# Nanobody edits against a DUF2093 domain-containing protein

Target sequence: MSTADTLLGLKTEARVKYLDSDFQVMAPGDFVRCAVTAKPIAISDLKYWSVDLQEPYLNAEVSARRYKELQEQK

Starting nanobody (VHH): QVKLEESGGGLVQAGRSLRLSCAASEHTSSFRYMGWFRQAPGKERESVAVITTRYGSTSYADSVKGRFTISRDNAKKTLYLQMNSLKPEDTAVYYCAARGPDLQGVWSWGQGTQVTVSS

In silico complex, binder last:
Amino acid sequence: MSTADTLLGLKTEARVKYLDSDFQVMAPGDFVRCAVTAKPIAISDLKYWSVDLQEPYLNAEVSARRYKELQEQK
Amino acid sequence: QVKLEESGGGLVQAGRSLRLSCAASEHTSSFRYMGWFRQAPGKERESVAVITTRYGSTSYADSVKGRFTISRDNAKKTLYLQMNSLKPEDTAVYYCAARGPDLQGVWSWGQGTQVTVSS
């Protein structure tokens, strides 16, 4: 847990299952880690994810980059 | 089962450097995240540095930014932590950790290596 995580109250990593319109907390915690940037994302700020990959993303830009990357790999 | 073994710890004077190594039982590309964590006496374990294995993107604790560098060598199945400009407050047991692509999984931990920084 980083100093930034502690300052923001991000002490315990949650385990989350991602669904089409929502996510389900499987084990309680304060944050998840962005699958692309490694940065912590507070559960209250979590807005972007992939259901198929079960990956959370820091923000819209990261999510869009990941989506474009996957389309180009087809 | 993933096995992780840390090395490179020791006693060192403040201002000096150490390089920690972590030998993994699998190539580093088999994990989604790898990282270094530390626990000082009487304190909770804290994240020091985390790397995403696909992108090589890193996240550091504010207390170590600019001084510590996480890196990996996939072929050697090894994770590194270069620790420069060490301070007494960096004294802790340092743990290597890895987590697979299953985001519902948990971190796997090494047994730790002691780093002691004297003034």

The target is a DUF2093 domain-containing protein from Hyphomicrobiaceae, or possibly one domain of it. The site centres on target residues Arg33 to Ala38, a strand and loop segment met mainly by the binder's CDR1 and CDR2. CDR2 also reaches a target helix carrying Arg66 and Glu69, while CDR3 faces target Glu13, Arg15 and Gln54.

All structures here are predicted, and every outcome comes from scoring their interfaces, not from measurement. Numbering is sequential along each chain and follows no antibody scheme.

## 1. Tyr33Phe

Tyr33Phe is superior to the starting design by the score. This CDR1 tyrosine hydrogen-bonds to the backbone of target Arg33 and lies against target Arg33 and Ala35. Phenylalanine gives up the bond and rests on target Arg33 and Ala38.

The pose shifts too: binder Val50 reaches target Ala38 and binder Ser59 reaches target Lys39, while binder Thr52 loses its bond to the target Val36 backbone. The gain may come from this reseating. The variant becomes the working design.

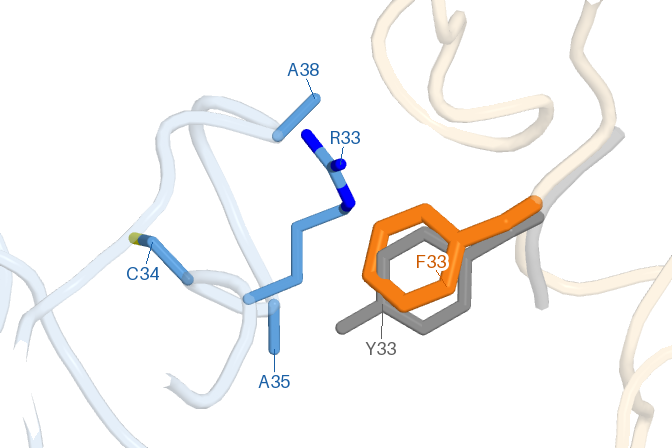
Tyr33Phe beside target Arg33, Cys34, Ala35 and Ala38, with the old side chain gray, the new one orange and target residues blue. Dashes in these pictures mark polar contacts in a single prediction; only those that persist from model to model count as bonds in the text.

## 2. Arg99Lys

Predicted affinity is higher with Arg99Lys, and the edit is kept. Both side chains form a salt bridge from CDR3 to target Glu13. Lysine's smaller charged group may fit more easily, but the contacts do not explain the difference.

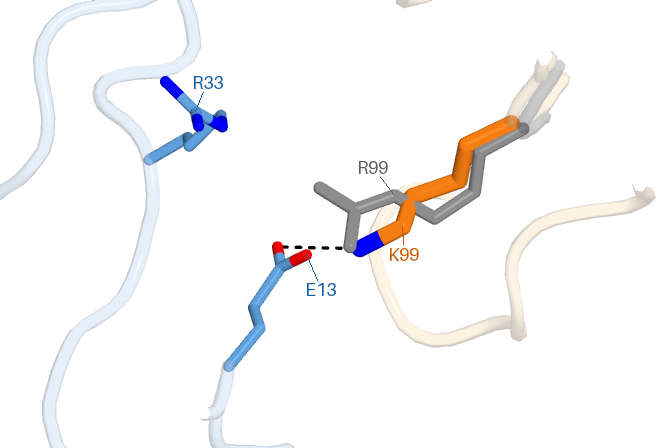
Arg99Lys with target Glu13 and Arg33.

## 3. Arg32Ser/Phe33Gln

Arg32Ser/Phe33Gln is far inferior by the score and is dropped. In CDR1, Arg32 forms a salt bridge with target Glu55, although it also sits near the positive target Arg66. Serine makes no lasting contact. Binder Phe33 covers target Arg33, Ala35 and Ala38, whereas the polar glutamine only grazes that segment. Either loss could account for the decline.

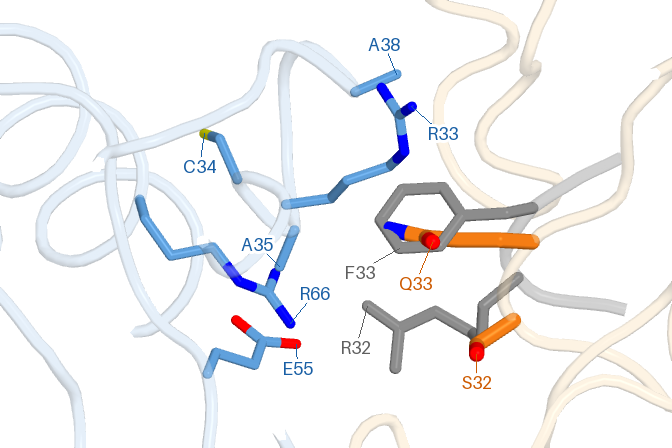
Arg32Ser/Phe33Gln with target Arg33, Ala35, Ala38, Glu55 and Arg66.

## 4. Thr58Ser

Thr58Ser leaves predicted affinity about unchanged. Either residue at this CDR2 position only brushes target Thr37, so threonine's extra methyl group seems to matter little. The working design keeps Thr58.

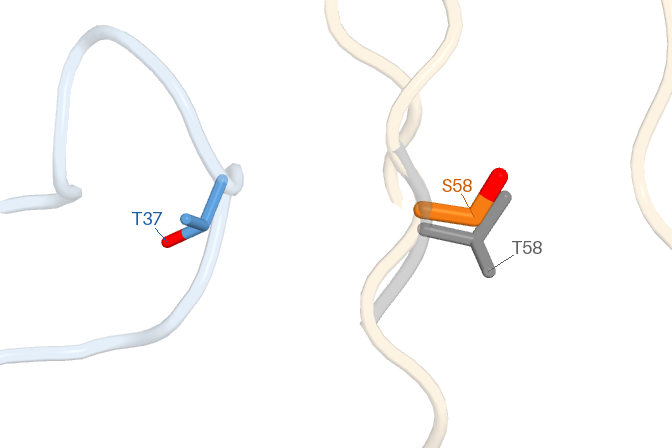
Thr58Ser next to target Thr37.

## 5. Val50Glu/Tyr55Met

With Val50Glu/Tyr55Met, predicted affinity is far lower, and neither edit is kept. In the working design's CDR2, Val50 sits against target Arg33 and Ala38. Binder Tyr55 lies on target Val36 and Glu69 and hydrogen-bonds to target Arg66 and Glu69.

The variant cannot be placed reliably on the target. A charge in a packed position and the loss of tyrosine's ring and hydroxyl are both plausible causes.

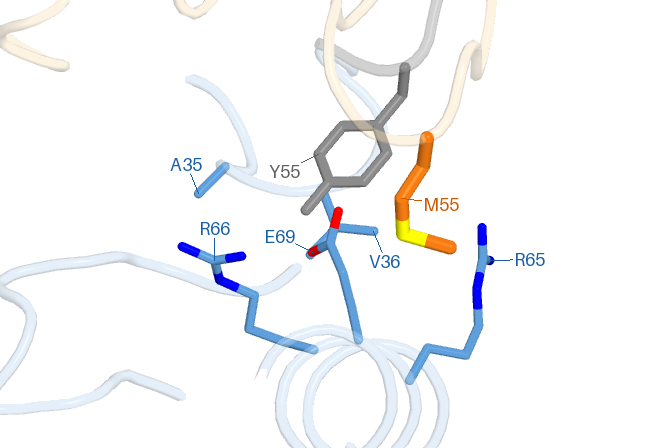
Tyr55Met with target Ala35, Val36, Arg65, Arg66 and Glu69.

## 6. Tyr55Val

Tyr55Val on its own is far inferior by the score, so tyrosine stays. The prediction settles on no dependable binding arrangement. Valine has no hydroxyl for target Arg66 and Glu69, and is probably too short to span the gap between target Val36 and the helix.

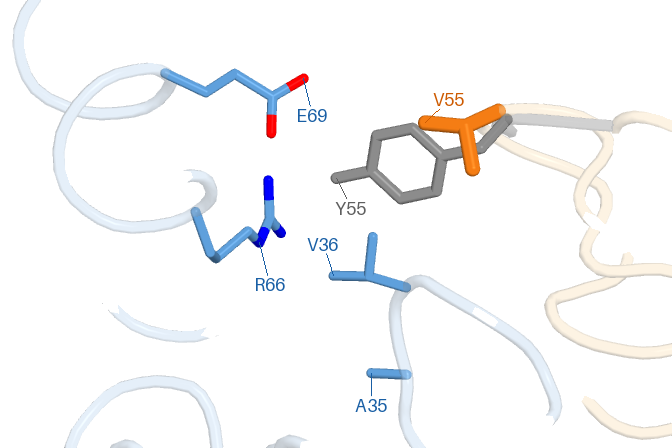
Tyr55Val laid onto the earlier design's pose, with target Ala35, Val36, Arg66 and Glu69.

## 7. Lys99Ala

Lys99Ala gives much lower predicted affinity and is discarded. Alanine cannot form the salt bridge to target Glu13, and the binder's placement becomes uncertain. Since arginine and lysine both make that bridge, a positive charge here probably helps anchor CDR3.

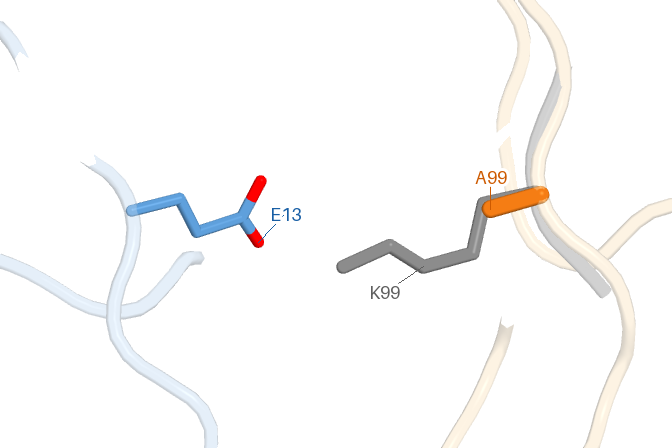
Lys99Ala superimposed on the earlier design's pose, beside target Glu13.

## 8. Ser30Arg/Arg54Lys

By the score, Ser30Arg/Arg54Lys is superior, and both edits enter the working design. CDR1 position 30 has no stable target contact before or after. In CDR2, Lys54 remains near the like charge of target Arg66, as arginine does, but adds a salt bridge to target Glu69. That bridge is a plausible source of the gain, though neither edit is tested alone.

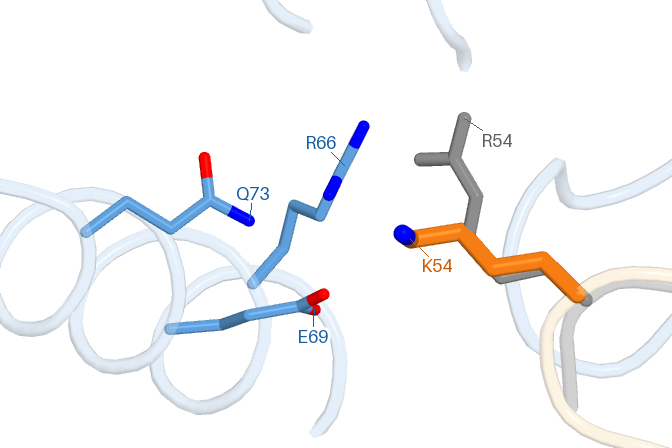
Arg54Lys with target Arg66, Glu69 and Gln73.

## 9. Thr52Asp

Predicted affinity is far lower for Thr52Asp, which is not retained. Threonine in this CDR2 position rests against target Ala38, and with aspartate no trustworthy pose emerges. A carboxylate is probably costly to bury beside a nonpolar side chain and the backbone carbonyls of the target loop.

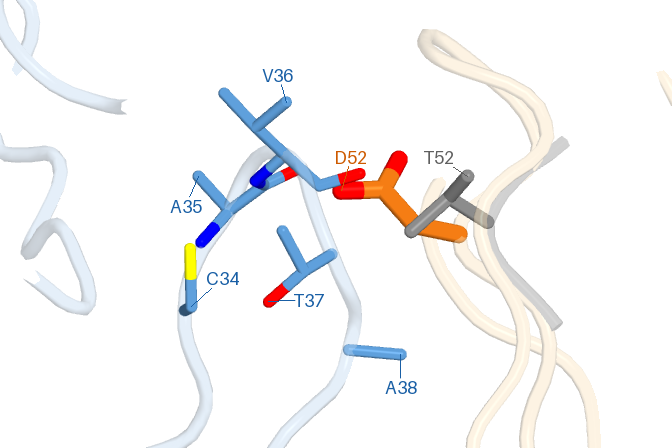
Thr52Asp laid onto the earlier design's pose, with target Cys34 through Ala38.

## 10. Phe33Tyr/Ser57Arg

The Phe33Tyr/Ser57Arg variant is far inferior by the score and is set aside. Its contacts cannot be assigned with confidence. One edit restores the tyrosine that variant 1 replaces. The other removes a CDR2 serine that hydrogen-bonds to the target Val36 backbone and sits against target Thr37. Arginine may be too bulky there, but its share of the loss is unknown.

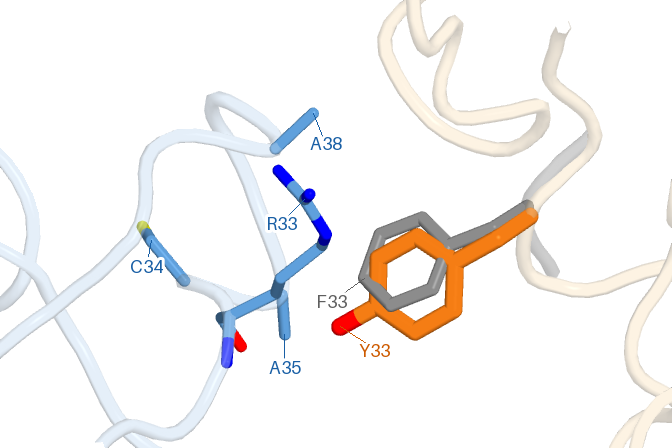
Phe33Tyr overlaid on the earlier design's pose, with target Arg33, Cys34, Ala35 and Ala38.

## 11. Val50Met/Ser59Leu

Val50Met/Ser59Leu has much lower predicted affinity, and the working design is unchanged. Methionine keeps valine's contacts with target Arg33 and Ala38. Leucine keeps serine's contact with target Lys39 but not with target Ala38.

Elsewhere, framework Ser47 loses its hydrogen bond to target Arg33, binder Lys54 its bridge to target Glu69, and binder Ser57 its contact with target Thr37. The larger side chains may be wedging CDR2 out of place.

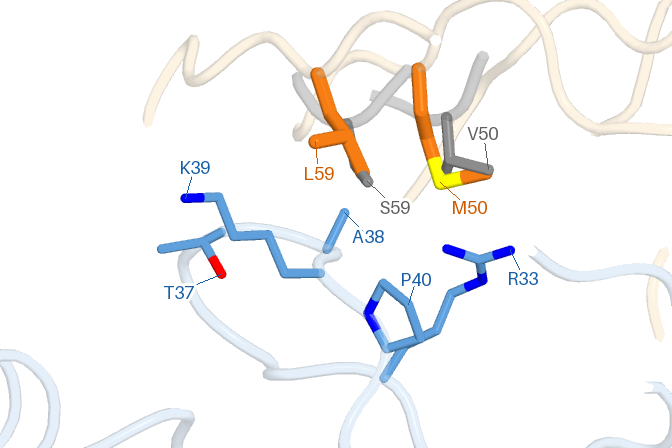
Val50Met/Ser59Leu with target Arg33, Thr37, Ala38, Lys39 and Pro40.

## 12. Val50Arg

Val50Arg is inferior by the score, and by a wide margin, so valine stays. No reliable complex is predicted. Valine's compact contact with target Arg33 and Ala38 would have to accommodate a long, positive side chain, which probably brings both crowding and repulsion.

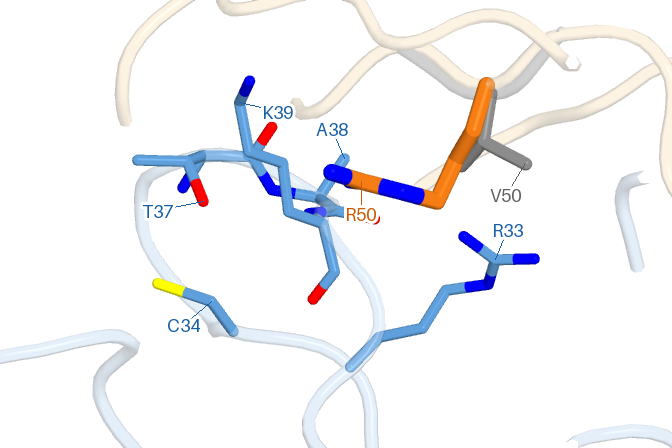
Val50Arg laid onto the earlier design's pose, with target Arg33, Cys34, Thr37, Ala38 and Lys39.

## 13. Ser57Gly/Leu103Phe

Predicted affinity is far lower with Ser57Gly/Leu103Phe, and both edits are dropped. Glycine loses serine's bond to the target Val36 backbone and only skims the loop. In CDR3, phenylalanine keeps leucine's contacts with target Ala35 and Glu55 and adds target Pro56.

Binder Tyr55 also gains packing against target Arg66, but binder Lys54 loses its bridge to target Glu69. The added packing may not offset the lost polar bonds, though the edits cannot be judged separately.

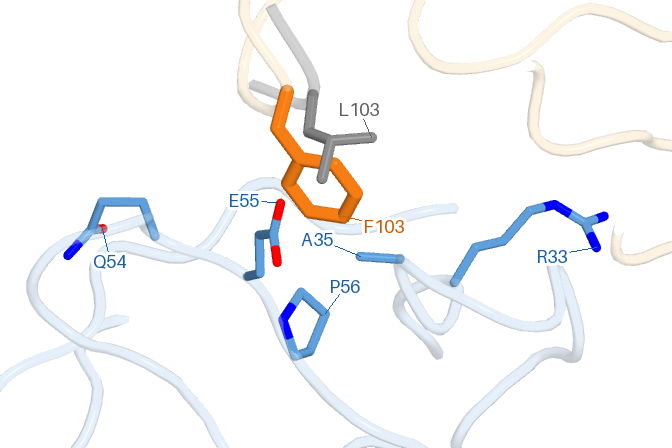
Leu103Phe with target Arg33, Ala35, Gln54, Glu55 and Pro56.

## 14. Ser57Asn/Ser59Arg

Ser57Asn/Ser59Arg is far inferior by the score and is not adopted. The two serines lie along target Val36 to Lys39, while the variant has no well-defined pose. Larger residues may crowd this stretch, and binder Arg59 would bring a positive charge near target Lys39.

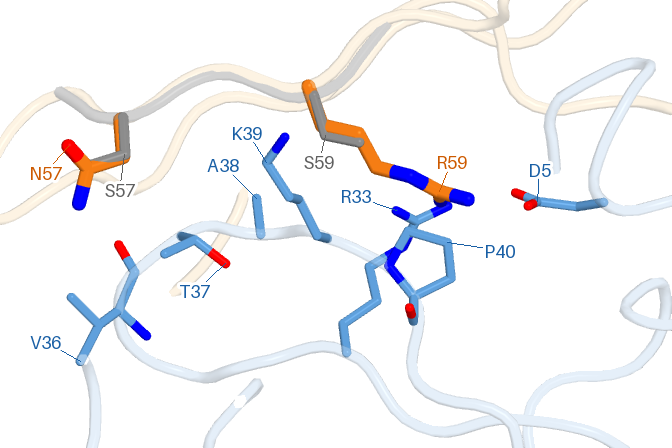
Ser57Asn/Ser59Arg overlaid on the earlier design's pose, with target Asp5, Arg33 and Val36 through Pro40.

## 15. Thr28Leu/Thr53Val

Thr28Leu/Thr53Val gives higher predicted affinity and is carried forward. Neither position 28 in CDR1 nor position 53 in CDR2 touches the target consistently, before or after. Neighbouring binder Thr52 gains packing against target Val36, which suggests a small adjustment of the loop. The contacts offer no direct explanation and do not show which edit matters.

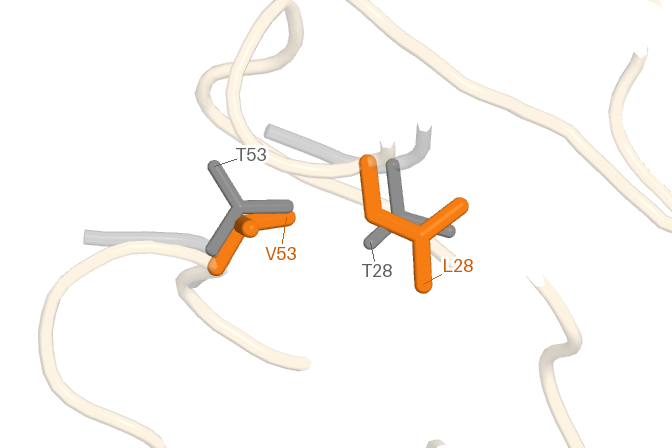
Thr28Leu/Thr53Val, with no target residue close enough to be drawn.

## 16. Ser57Asp

By the score, Ser57Asp is about level with the working design, which keeps serine. At this stage serine's only contact is with target Thr37. Aspartate preserves it and adds a salt bridge to target Arg65. The cost of stripping water from the charges may cancel the benefit of pairing them.

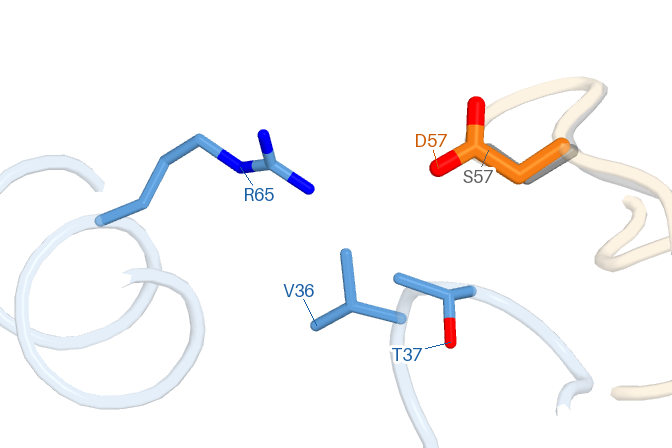
Ser57Asp with target Val36, Thr37 and Arg65.

## 17. Gln104Asp

Predicted affinity is lower with Gln104Asp, so it is left out. The CDR3 glutamine hydrogen-bonds to the target backbone at Val16 and Gln54, whereas aspartate only grazes target Arg15. Binder Phe33 and Val50 also lose contact with target Ala38. Aspartate is shorter and lacks an amide donor, which probably explains the missing bonds.

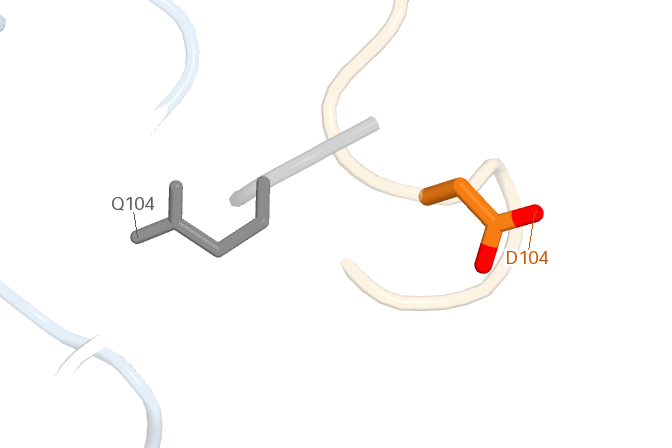
Gln104Asp with the old binder laid onto the new pose and no target residue near enough to be drawn.

## 18. Gln104Asp/Gly105Ala

Gln104Asp/Gly105Ala is inferior by the score and is not kept. Here binder Asp104 forms a salt bridge with target Arg15, which binder Ala105 also touches lightly, while the glycine has no regular partner. Binder Leu103 moves from target Glu55 to target Gln54. Glutamine's bonds to the target backbone are again absent, and the new charge pair apparently does not replace them.

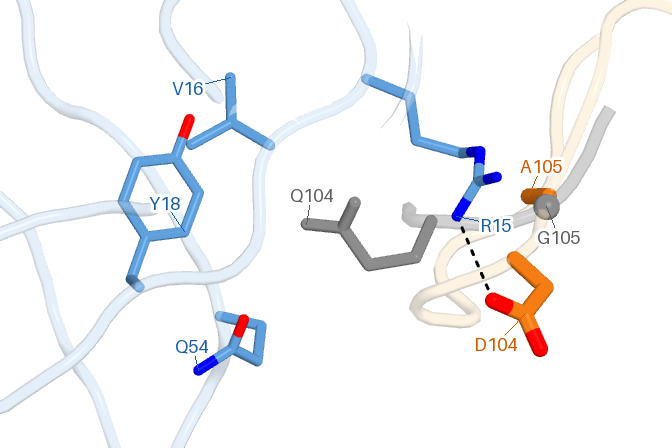
Gln104Asp/Gly105Ala with target Arg15, Val16, Tyr18 and Gln54.

## The resulting design

The best design overall is variant 15, which carries Thr28Leu/Ser30Arg/Tyr33Phe/Thr53Val/Arg54Lys/Arg99Lys. Its predicted affinity is far higher than that of the starting nanobody, and its interface is modelled with confidence.

Final sequence: QVKLEESGGGLVQAGRSLRLSCAASEHLSRFRFMGWFRQAPGKERESVAVITVKYGSTSYADSVKGRFTISRDNAKKTLYLQMNSLKPEDTAVYYCAAKGPDLQGVWSWGQGTQVTVSS

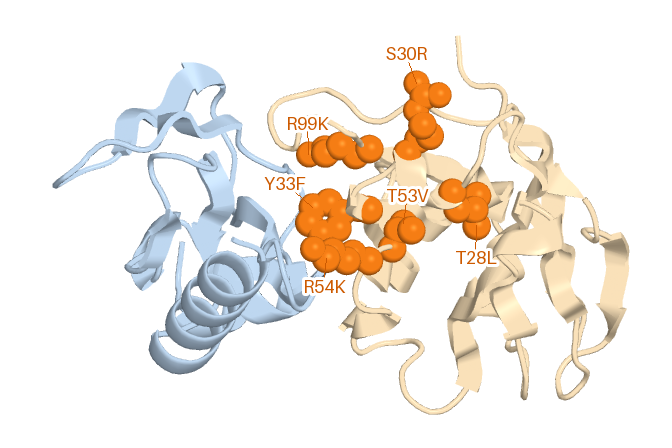
The whole final complex, with the target pale blue, the binder pale orange and side chains that differ from the start as orange spheres.

## What this target wants from a binder

Against the central target segment, Arg33 to Lys39, the predictions favor a close, uncharged surface: phenylalanine at binder position 33, compact Val50 and Thr52, and serines at 57 and 59. Aspartate is tolerated at binder position 57. Toward the helix, they favor binder Tyr55, which links target Val36 to target Arg66 and Glu69, alongside binder Lys54, which pairs with that glutamate.

In CDR3, they favor a positive residue at 99 facing target Glu13, lysine more than arginine, and glutamine at 104 to bond with the target backbone. The final model also pairs binder Arg32 with target Glu55, binder Ser47 with target Arg33, and binder Trp107 with target Glu13, though none of these binder residues is edited alone.

The predictions disfavor arginine at binder position 50, aspartate at 52 or 104, valine at 55 and alanine at 99. With less certainty, because the edits come in pairs, they also argue against glutamine at 33, glutamate at 50, glycine or arginine at 57, and extra bulk at 50 or 59. An added salt bridge does not by itself ensure higher predicted affinity.